User: The target is the Coenzyme Q-binding protein COQ10 START domain-containing protein from Gordonia.

Target sequence: MIHEKYQLAVPAAPEVALAILKDVEGMDAWLRPHLPRWPKITASTWVVERTDDGDPLLVAAKTSALGISDETLTAYRWTPDGVTTTLRSSRVLRSSQSTYAIEETAAGTSLMRVEVSADVKIRLPRILERRMESVQRDFATALQRAFVAEAERRRRR

Starting minibinder: SNPFADFFADAIRFAIKYRYRKENGEEDDEDEFELDDDDGSGLQVLRALLLFFLAFIANGFFFFS

The two are predicted to dock like this:
Amino acid sequence: MIHEKYQLAVPAAPEVALAILKDVEGMDAWLRPHLPRWPKITASTWVVERTDDGDPLLVAAKTSALGISDETLTAYRWTPDGVTTTLRSSRVLRSSQSTYAIEETAAGTSLMRVEVSADVKIRLPRILERRMESVQRDFATALQRAFVAEAERRRRR
Amino acid sequence: SNPFADFFADAIRFAIKYRYRKENGEEDDEDEFELDDDDGSGLQVLRALLLFFLAFIANGFFFFS
Repeated sequence: MIHEKYQLAVPAAPEVALAILKDVEGMDAWLRPHLPRWPKITASTWVVERTDDGDPLLVAAKTSALGISDETLTAYRWTPDGVTTTLRSSRVLRSSQSTYAIEETAAGTSLMRVEVSADVKIRLPRILERRMESVQRDFATALQRAFVAEAERRRRR
Repeated sequence: SNPFADFFADAIRFAIKYRYRKENGEEDDEDEFELDDDDGSGLQVLRALLLFFLAFIANGFFFFS
């Protein structure tokens, strides 16, 4: 069982942060520059169903590296200031949920709180658990940098 | 430096060690790792570890998937 909580200062208004979250199909473009060149990690994301307001409701993704891929199906539930996600299917994850909550901290800035829980179908050997902690740290850093960069890009428009 | 590549390298080393242990009947008390449908070659172990790597990455991607 994995439980993670983190916060991200976003240099844009809450509506900009929420718009980035809703643009699920655009994620690869703004995230890619912040990932390592090798191994090449790709994610292809598409919306299977939308709400009446046009927001993603059911989202499919294919994540690949080194000739291996995982496909996920995730349900989204939007609120005015965030989203809750629930995993519907995965080859590797038994279950997963996440919550994103965005609040304004000052005019034109936000704080996004993220909580994620997941249960995987197998356990890593202990020697690899420490290595995975480094992977998590680097990936979280890359994701945070990418999100902030995209928020700044959108704010300038 | 690149912990993603480091994980992959360590996963390969683990799979090779796993195959050697299975071929020679040796045990390692510090790690408990079991697979269904294991053929003892290490290839299924490596595949499982790489799938776990992707799930761990995808867990961070729940933000966007």

Expert: All structures and binding changes here are computed predictions, not experimental observations.

User: How does affinity change with the binder substitutions leucine 51 to glutamine, alanine 58 to tyrosine and phenylalanine 61 to glycine?

Expert: Predicted affinity rises, and this variant becomes the parent for subsequent substitutions. In the binder's second helix, Gln51 trades packing against target Ile68 and Arg91 for a hydrogen bond to the Ser69 backbone. Ala58 only grazed target Thr63, whereas Tyr58 lies against Ile41, Ala43, Thr63 and Phe139. Filling that space may offset the hydrophobic contacts lost with Phe61, though no substitution can be credited alone.

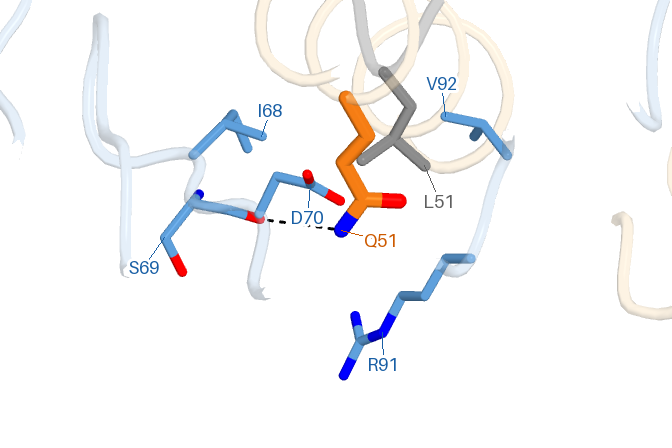
Leucine 51 to glutamine near target Ile68, Ser69 and Arg91, with the old side chain gray, the new orange and target residues blue. Each close-up shows one of several predicted models, with close polar atoms joined by dashes; the text goes by what most predictions agree on, which may be fewer bonds.

User: Is the variant with phenylalanine 14 to aspartate and leucine 54 to proline worse at binding than the parent?

Expert: Yes, it is predicted to be far worse, with no reliable placement on the target. In the parent, Phe14 rests on target Pro125, and Leu54 on target Thr63, Ser64, Ser69 and Asp70. Aspartate puts charge at a nonpolar contact, and proline probably distorts the second helix.

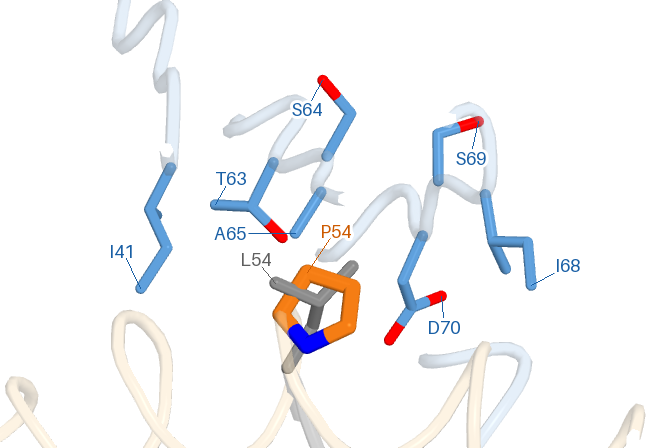
Leucine 54 to proline near target Thr63, Ser64, Ser69 and Asp70.

User: How do phenylalanine 14 to tryptophan, leucine 54 to asparagine and phenylalanine 63 to glycine affect the favourability of binding?

Expert: Computed favourability drops sharply. Trp14 still meets target Pro125, but Asn54 keeps only target Thr63, and Gly63 loses a backbone hydrogen bond and packing against target Tyr6, Leu8 and Gln144. Reduced nonpolar burial is a plausible cause.

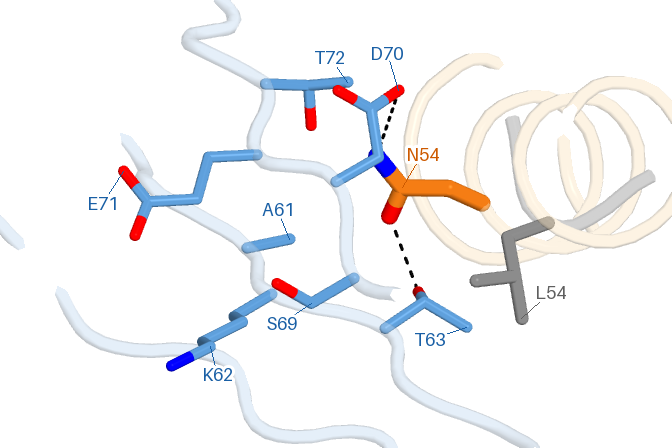
Leucine 54 to asparagine near target Thr63, Ser69 and Asp70.

User: Compared with the parent, do aspartate 10 to leucine and glutamine 51 to glutamate improve binding?

Expert: No, predicted binding declines steeply, and no dependable complex emerges. Leucine cannot keep Asp10's salt bridge to target Arg131. Glutamate lacks the amide hydrogens that Gln51 may donate to the target's Ser69 backbone, and could repel neighbouring Asp70.

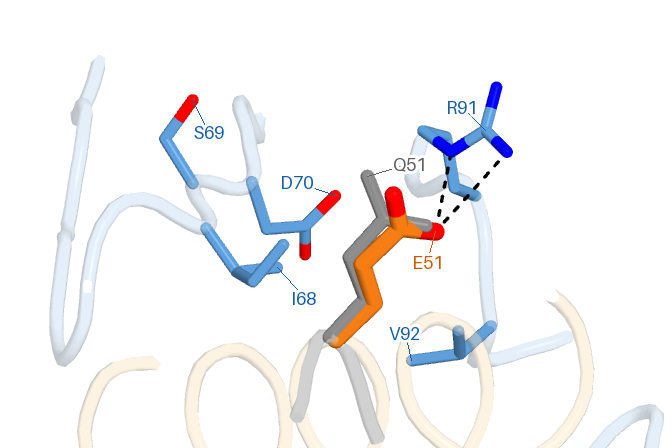
Glutamine 51 to glutamate near target Ser69 and Asp70.

User: Classify aspartate 6 to arginine with aspartate 10 to isoleucine as affinity-enhancing, affinity-reducing or neutral.

Expert: Strongly affinity-reducing in the prediction, with the binder's position left uncertain. Both aspartates, on the first helix, form salt bridges with target Arg131 in the parent. Removing both and adding a positive charge probably turns attraction into repulsion.

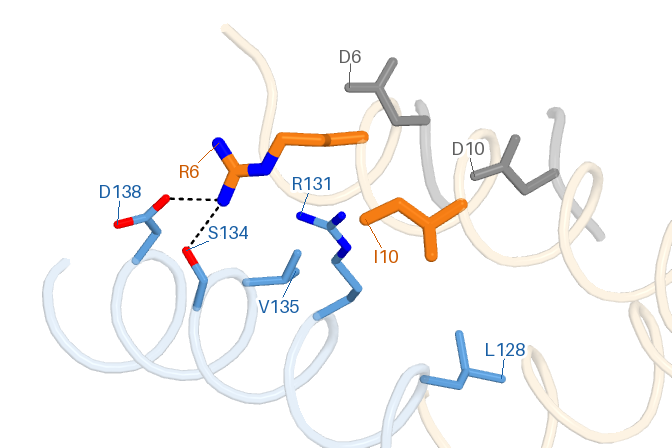
Aspartate 6 to arginine and aspartate 10 to isoleucine around target Arg131.

User: Describe the affinity change from phenylalanine 52 to glutamine and glycine 61 to lysine.

Expert: Predicted affinity falls. Gln52 gains a hydrogen bond to the target's Ile122 backbone but gives up the ring's contacts with target Val120 and Met132. Lys61 merely brushes target Leu93 and Val116. Both polar side chains may be poorly suited to these greasy surroundings.

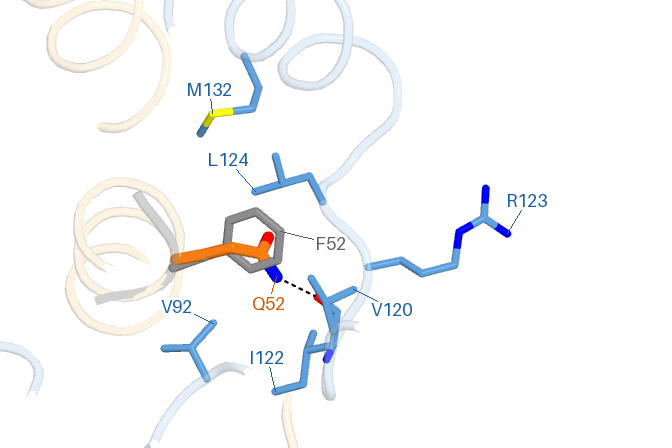
Phenylalanine 52 to glutamine near target Val120, Ile122 and Met132.

User: Does the variant with phenylalanine 62 to tyrosine and phenylalanine 63 to tryptophan bind worse than the parent?

Expert: No, it is predicted to be about equivalent, so the parent stays. In the binder's tail, residue 62 moves from target Tyr100 and Leu143 to Ile2, Glu4, Tyr6 and Gln136. Trp63 adds target partners including Tyr100, Leu143 and Phe147. The tail may simply exchange one comparable arrangement for another.

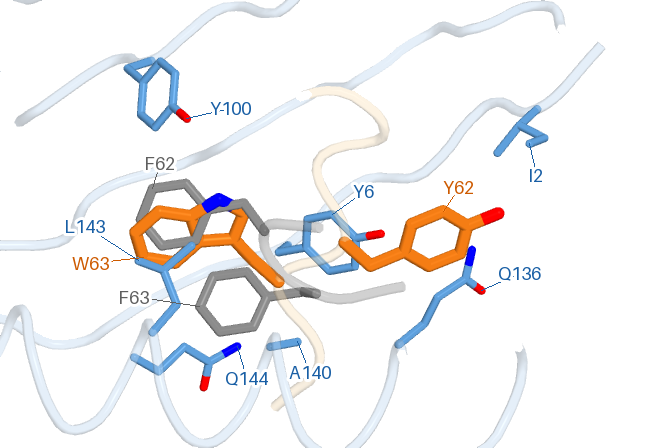
Phenylalanine 62 to tyrosine and phenylalanine 63 to tryptophan near target Tyr6, Tyr100 and Leu143.

User: What happens to the favourability of binding with proline 3 to serine and glycine 60 to valine?

Expert: It goes up in the prediction, making this the new parent. Ser3 keeps proline's contacts with target Ser134 and Val135 and now hydrogen bonds to Asp138. Gly60 hardly reached the target, while Val60 nestles against its Ile2, Leu93 and Ala118. The hydrogen bond, the hydrophobic filling or both could be responsible.

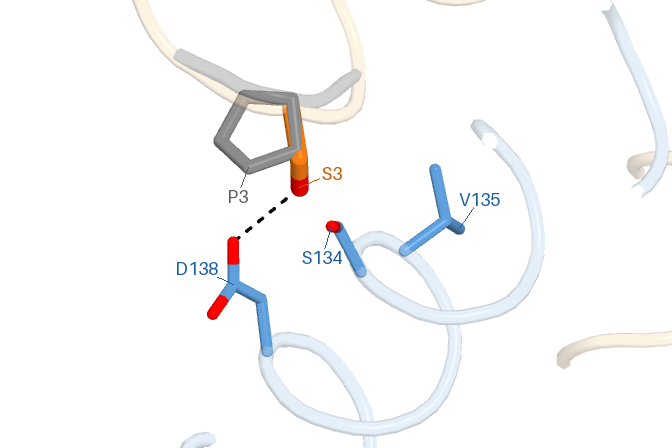
Proline 3 to serine near target Ser134, Val135 and Asp138.

User: Is binding improved over the parent by aspartate 10 to glycine, phenylalanine 52 to valine and phenylalanine 63 to tyrosine?

Expert: No, modelled binding is on a par, and the parent is kept. Both salt bridges to target Arg131 disappear, though binder Asp6 gains a backbone hydrogen bond to it. Val52 retains target Val92, Ile122 and Leu124 but loses Val120 and Met132. A hydrogen bond from Tyr63 to target Gln136 may partly compensate.

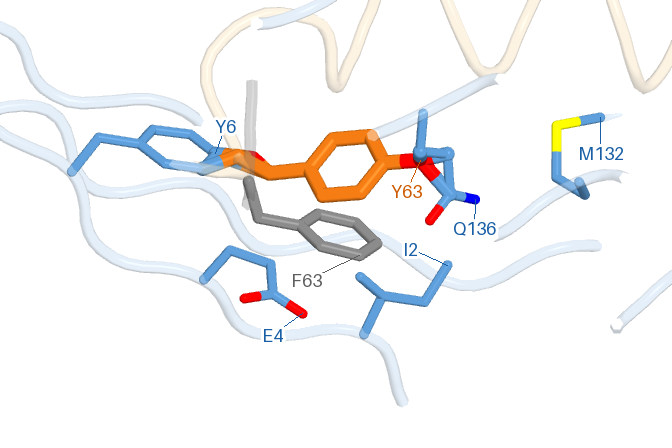
Phenylalanine 63 to tyrosine near target Glu4 and Gln136.

User: How would you classify the trial with phenylalanine 14 to tyrosine and phenylalanine 64 to aspartate?

Expert: Neutral for predicted affinity, so neither is carried forward. Tyr14 preserves the ring contact with target Pro125. Asp64 has no lasting partner where Phe64 touched target Gln136, suggesting that this tail contact matters little.

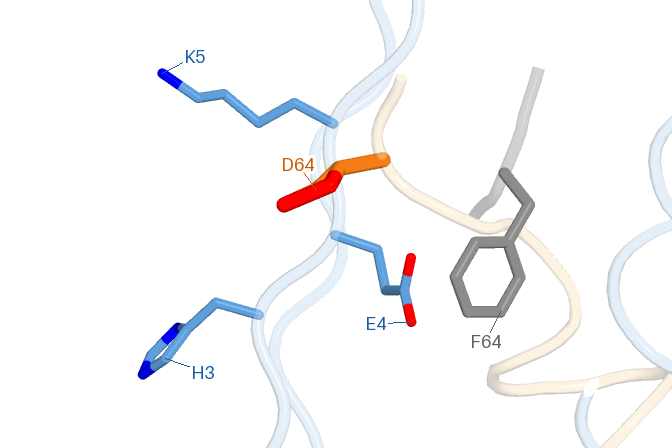
Phenylalanine 64 to aspartate near target His3, Glu4 and Lys5, with the old binder overlaid on the new pose.

User: What change in affinity follows phenylalanine 7 to histidine and isoleucine 57 to glutamine?

Expert: Predicted affinity falls greatly, and the binder has no trustworthy bound position. The parent's Phe7 sits among target Leu124, Leu128, Arg131 and Met132, while its Ile57 meets target Phe139. Burying more polar groups at these largely hydrophobic sites is probably costly.

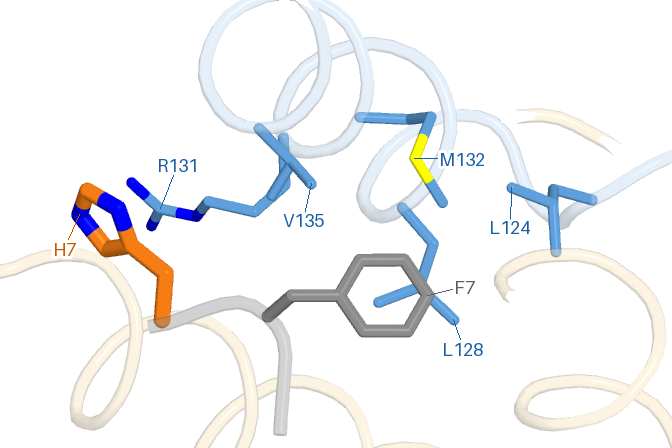
Phenylalanine 7 to histidine near target Leu124, Leu128 and Met132, with the variant overlaid on the parent's pose.

User: Is binding worse than the parent's with phenylalanine 14 to arginine and tyrosine 58 to histidine?

Expert: Yes, it is expected to be much worse. Arg14 shifts from target Pro125 to Ile127 and Leu128. His58 hydrogen bonds to target Thr63 and Thr72 but abandons Met27, Ile41, Ala43 and Phe139. The new polar bonds apparently cannot repay the lost packing.

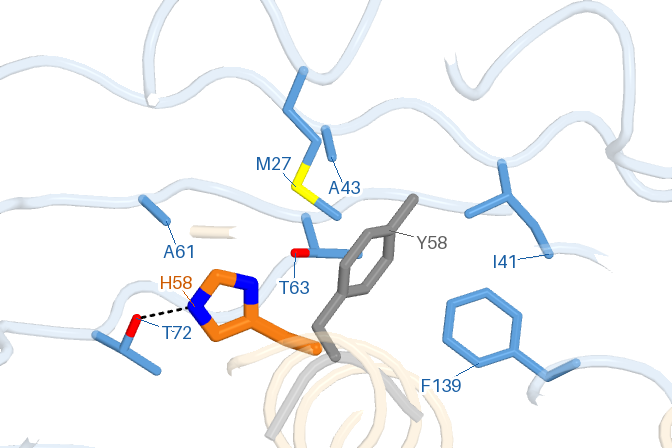
Tyrosine 58 to histidine near target Ile41, Thr63, Thr72 and Phe139.

User: How is the favourability of binding affected by alanine 5 to methionine and phenylalanine 53 to valine?

Expert: It goes down in the prediction. Met5 touches target Trp38 just as alanine did. Phe53 presses against target Ile41, Met132 and Val135, whereas the shorter valine only skims the last two, probably leaving a gap.

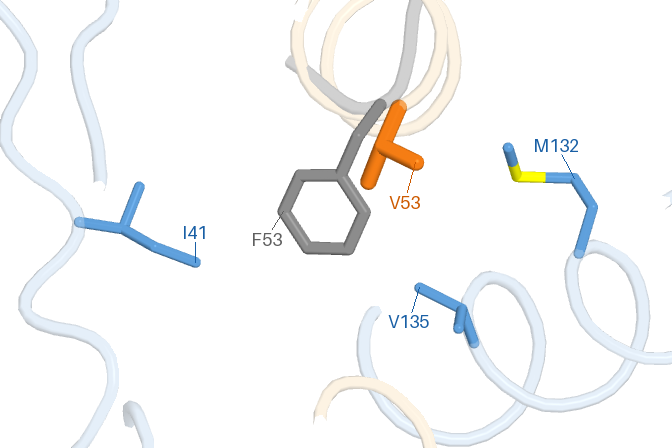
Phenylalanine 53 to valine near target Ile41, Met132 and Val135.

User: Relative to the parent, do alanine 48 to leucine and leucine 49 to phenylalanine improve binding?

Expert: Yes, predicted binding improves, and this becomes the parent. Leu48 settles against target Ile122, which alanine scarcely reached. Phe49 keeps leucine's contacts with target Pro125 and Leu128 and adds Leu124. Together, the larger side chains seem to cover this hydrophobic stretch more fully.

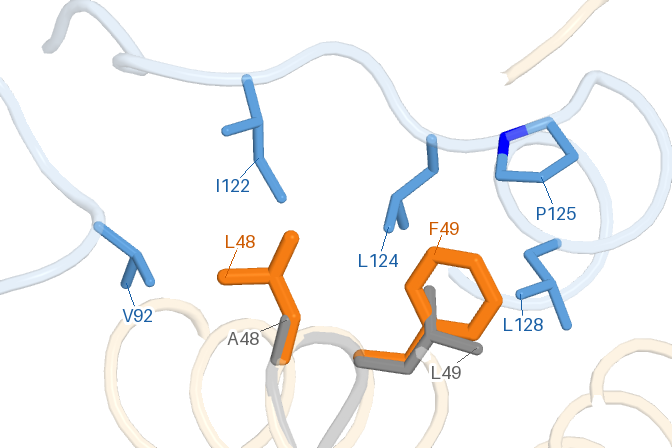
Alanine 48 to leucine and leucine 49 to phenylalanine near target Ile122, Leu124, Pro125 and Leu128.

User: Classify the effect of serine 3 to aspartate, alanine 5 to methionine and phenylalanine 52 to valine.

Expert: Strongly affinity-reducing, as modelled. Asp3 replaces the hydrogen bond to target Asp138 with a close approach of negative charges, and binder Phe4 slips off target Leu35 and Pro36. Met5 and Val52 keep their predecessors' partners. Since Val52 also appears in a neutral trial, repulsion is the likelier cause, though it is not isolated.

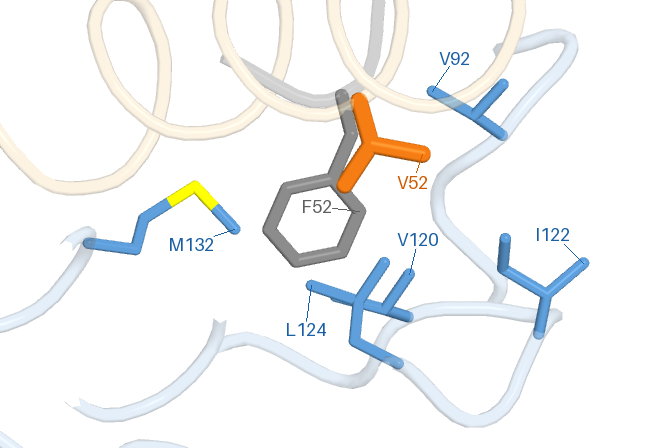
Phenylalanine 52 to valine near target Val92, Val120, Ile122 and Leu124.

User: Describe how affinity responds to asparagine 2 to histidine and aspartate 10 to threonine.

Expert: Predicted affinity holds roughly steady, and the parent remains. His2 loses asparagine's contact with target Pro36 and its hydrogen bond to the Trp38 backbone. Thr10 swaps the salt bridge with target Arg131 for a hydrogen bond and adds packing against Ile127 and Leu128, perhaps balancing the losses.

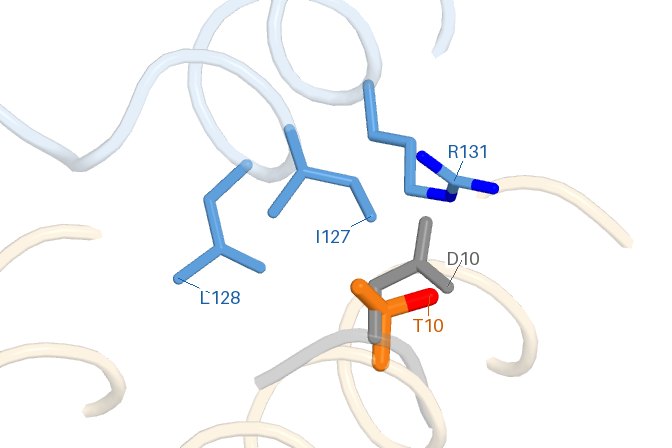
Aspartate 10 to threonine near target Ile127, Leu128 and Arg131.

User: Which design is best overall, and what does this target want from a binder?

Expert: The best design is: SNSFADFFADAIRFAIKYRYRKENGEEDDEDEFELDDDDGSGLQVLRLFLQFFLAFIYNVGFFFS

It carries Ser3, Leu48, Phe49, Gln51, Tyr58, Val60 and Gly61, and is predicted to bind far better than the start, with a confidently modelled interface.

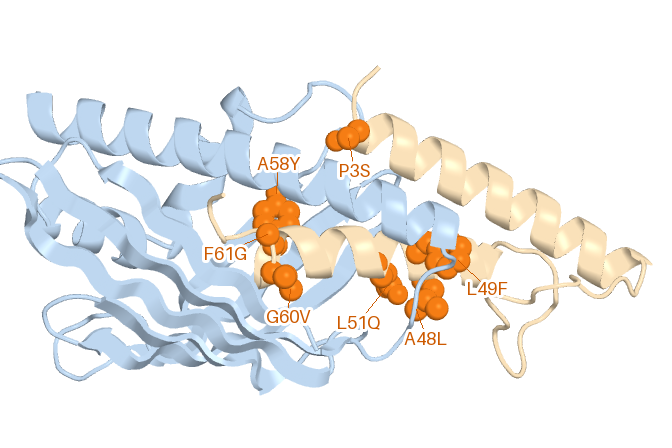
The final complex, with the target pale blue, the binder pale orange and side chains that differ from the start as orange spheres.

The predictions favor a well-filled hydrophobic interface, although grouped substitutions make each position's role an inference. On the binder's second helix, that means Leu48 and Phe49 against the target's Ile122 to Leu128 stretch, a nonpolar residue at 52, large rings at 53 and 58, and aliphatic side chains at 54, 57 and 60. The first helix contributes Phe7 and a phenylalanine or tyrosine at 14.

Around this core, they favor neutral hydrogen bond donors at binder positions 3 and 51, and acidic or hydrogen-bonding partners for target Arg131 at 6 and 10, although 10 can also accept glycine. The tail tolerates aromatic swaps at 62 and 63 and loss of the ring at 64. The predictions argue against negative charge at 3 or 51, positive charge at 6, proline within the second helix, a small residue at 53, and polar replacements in the hydrophobic core, even when they add a hydrogen bond.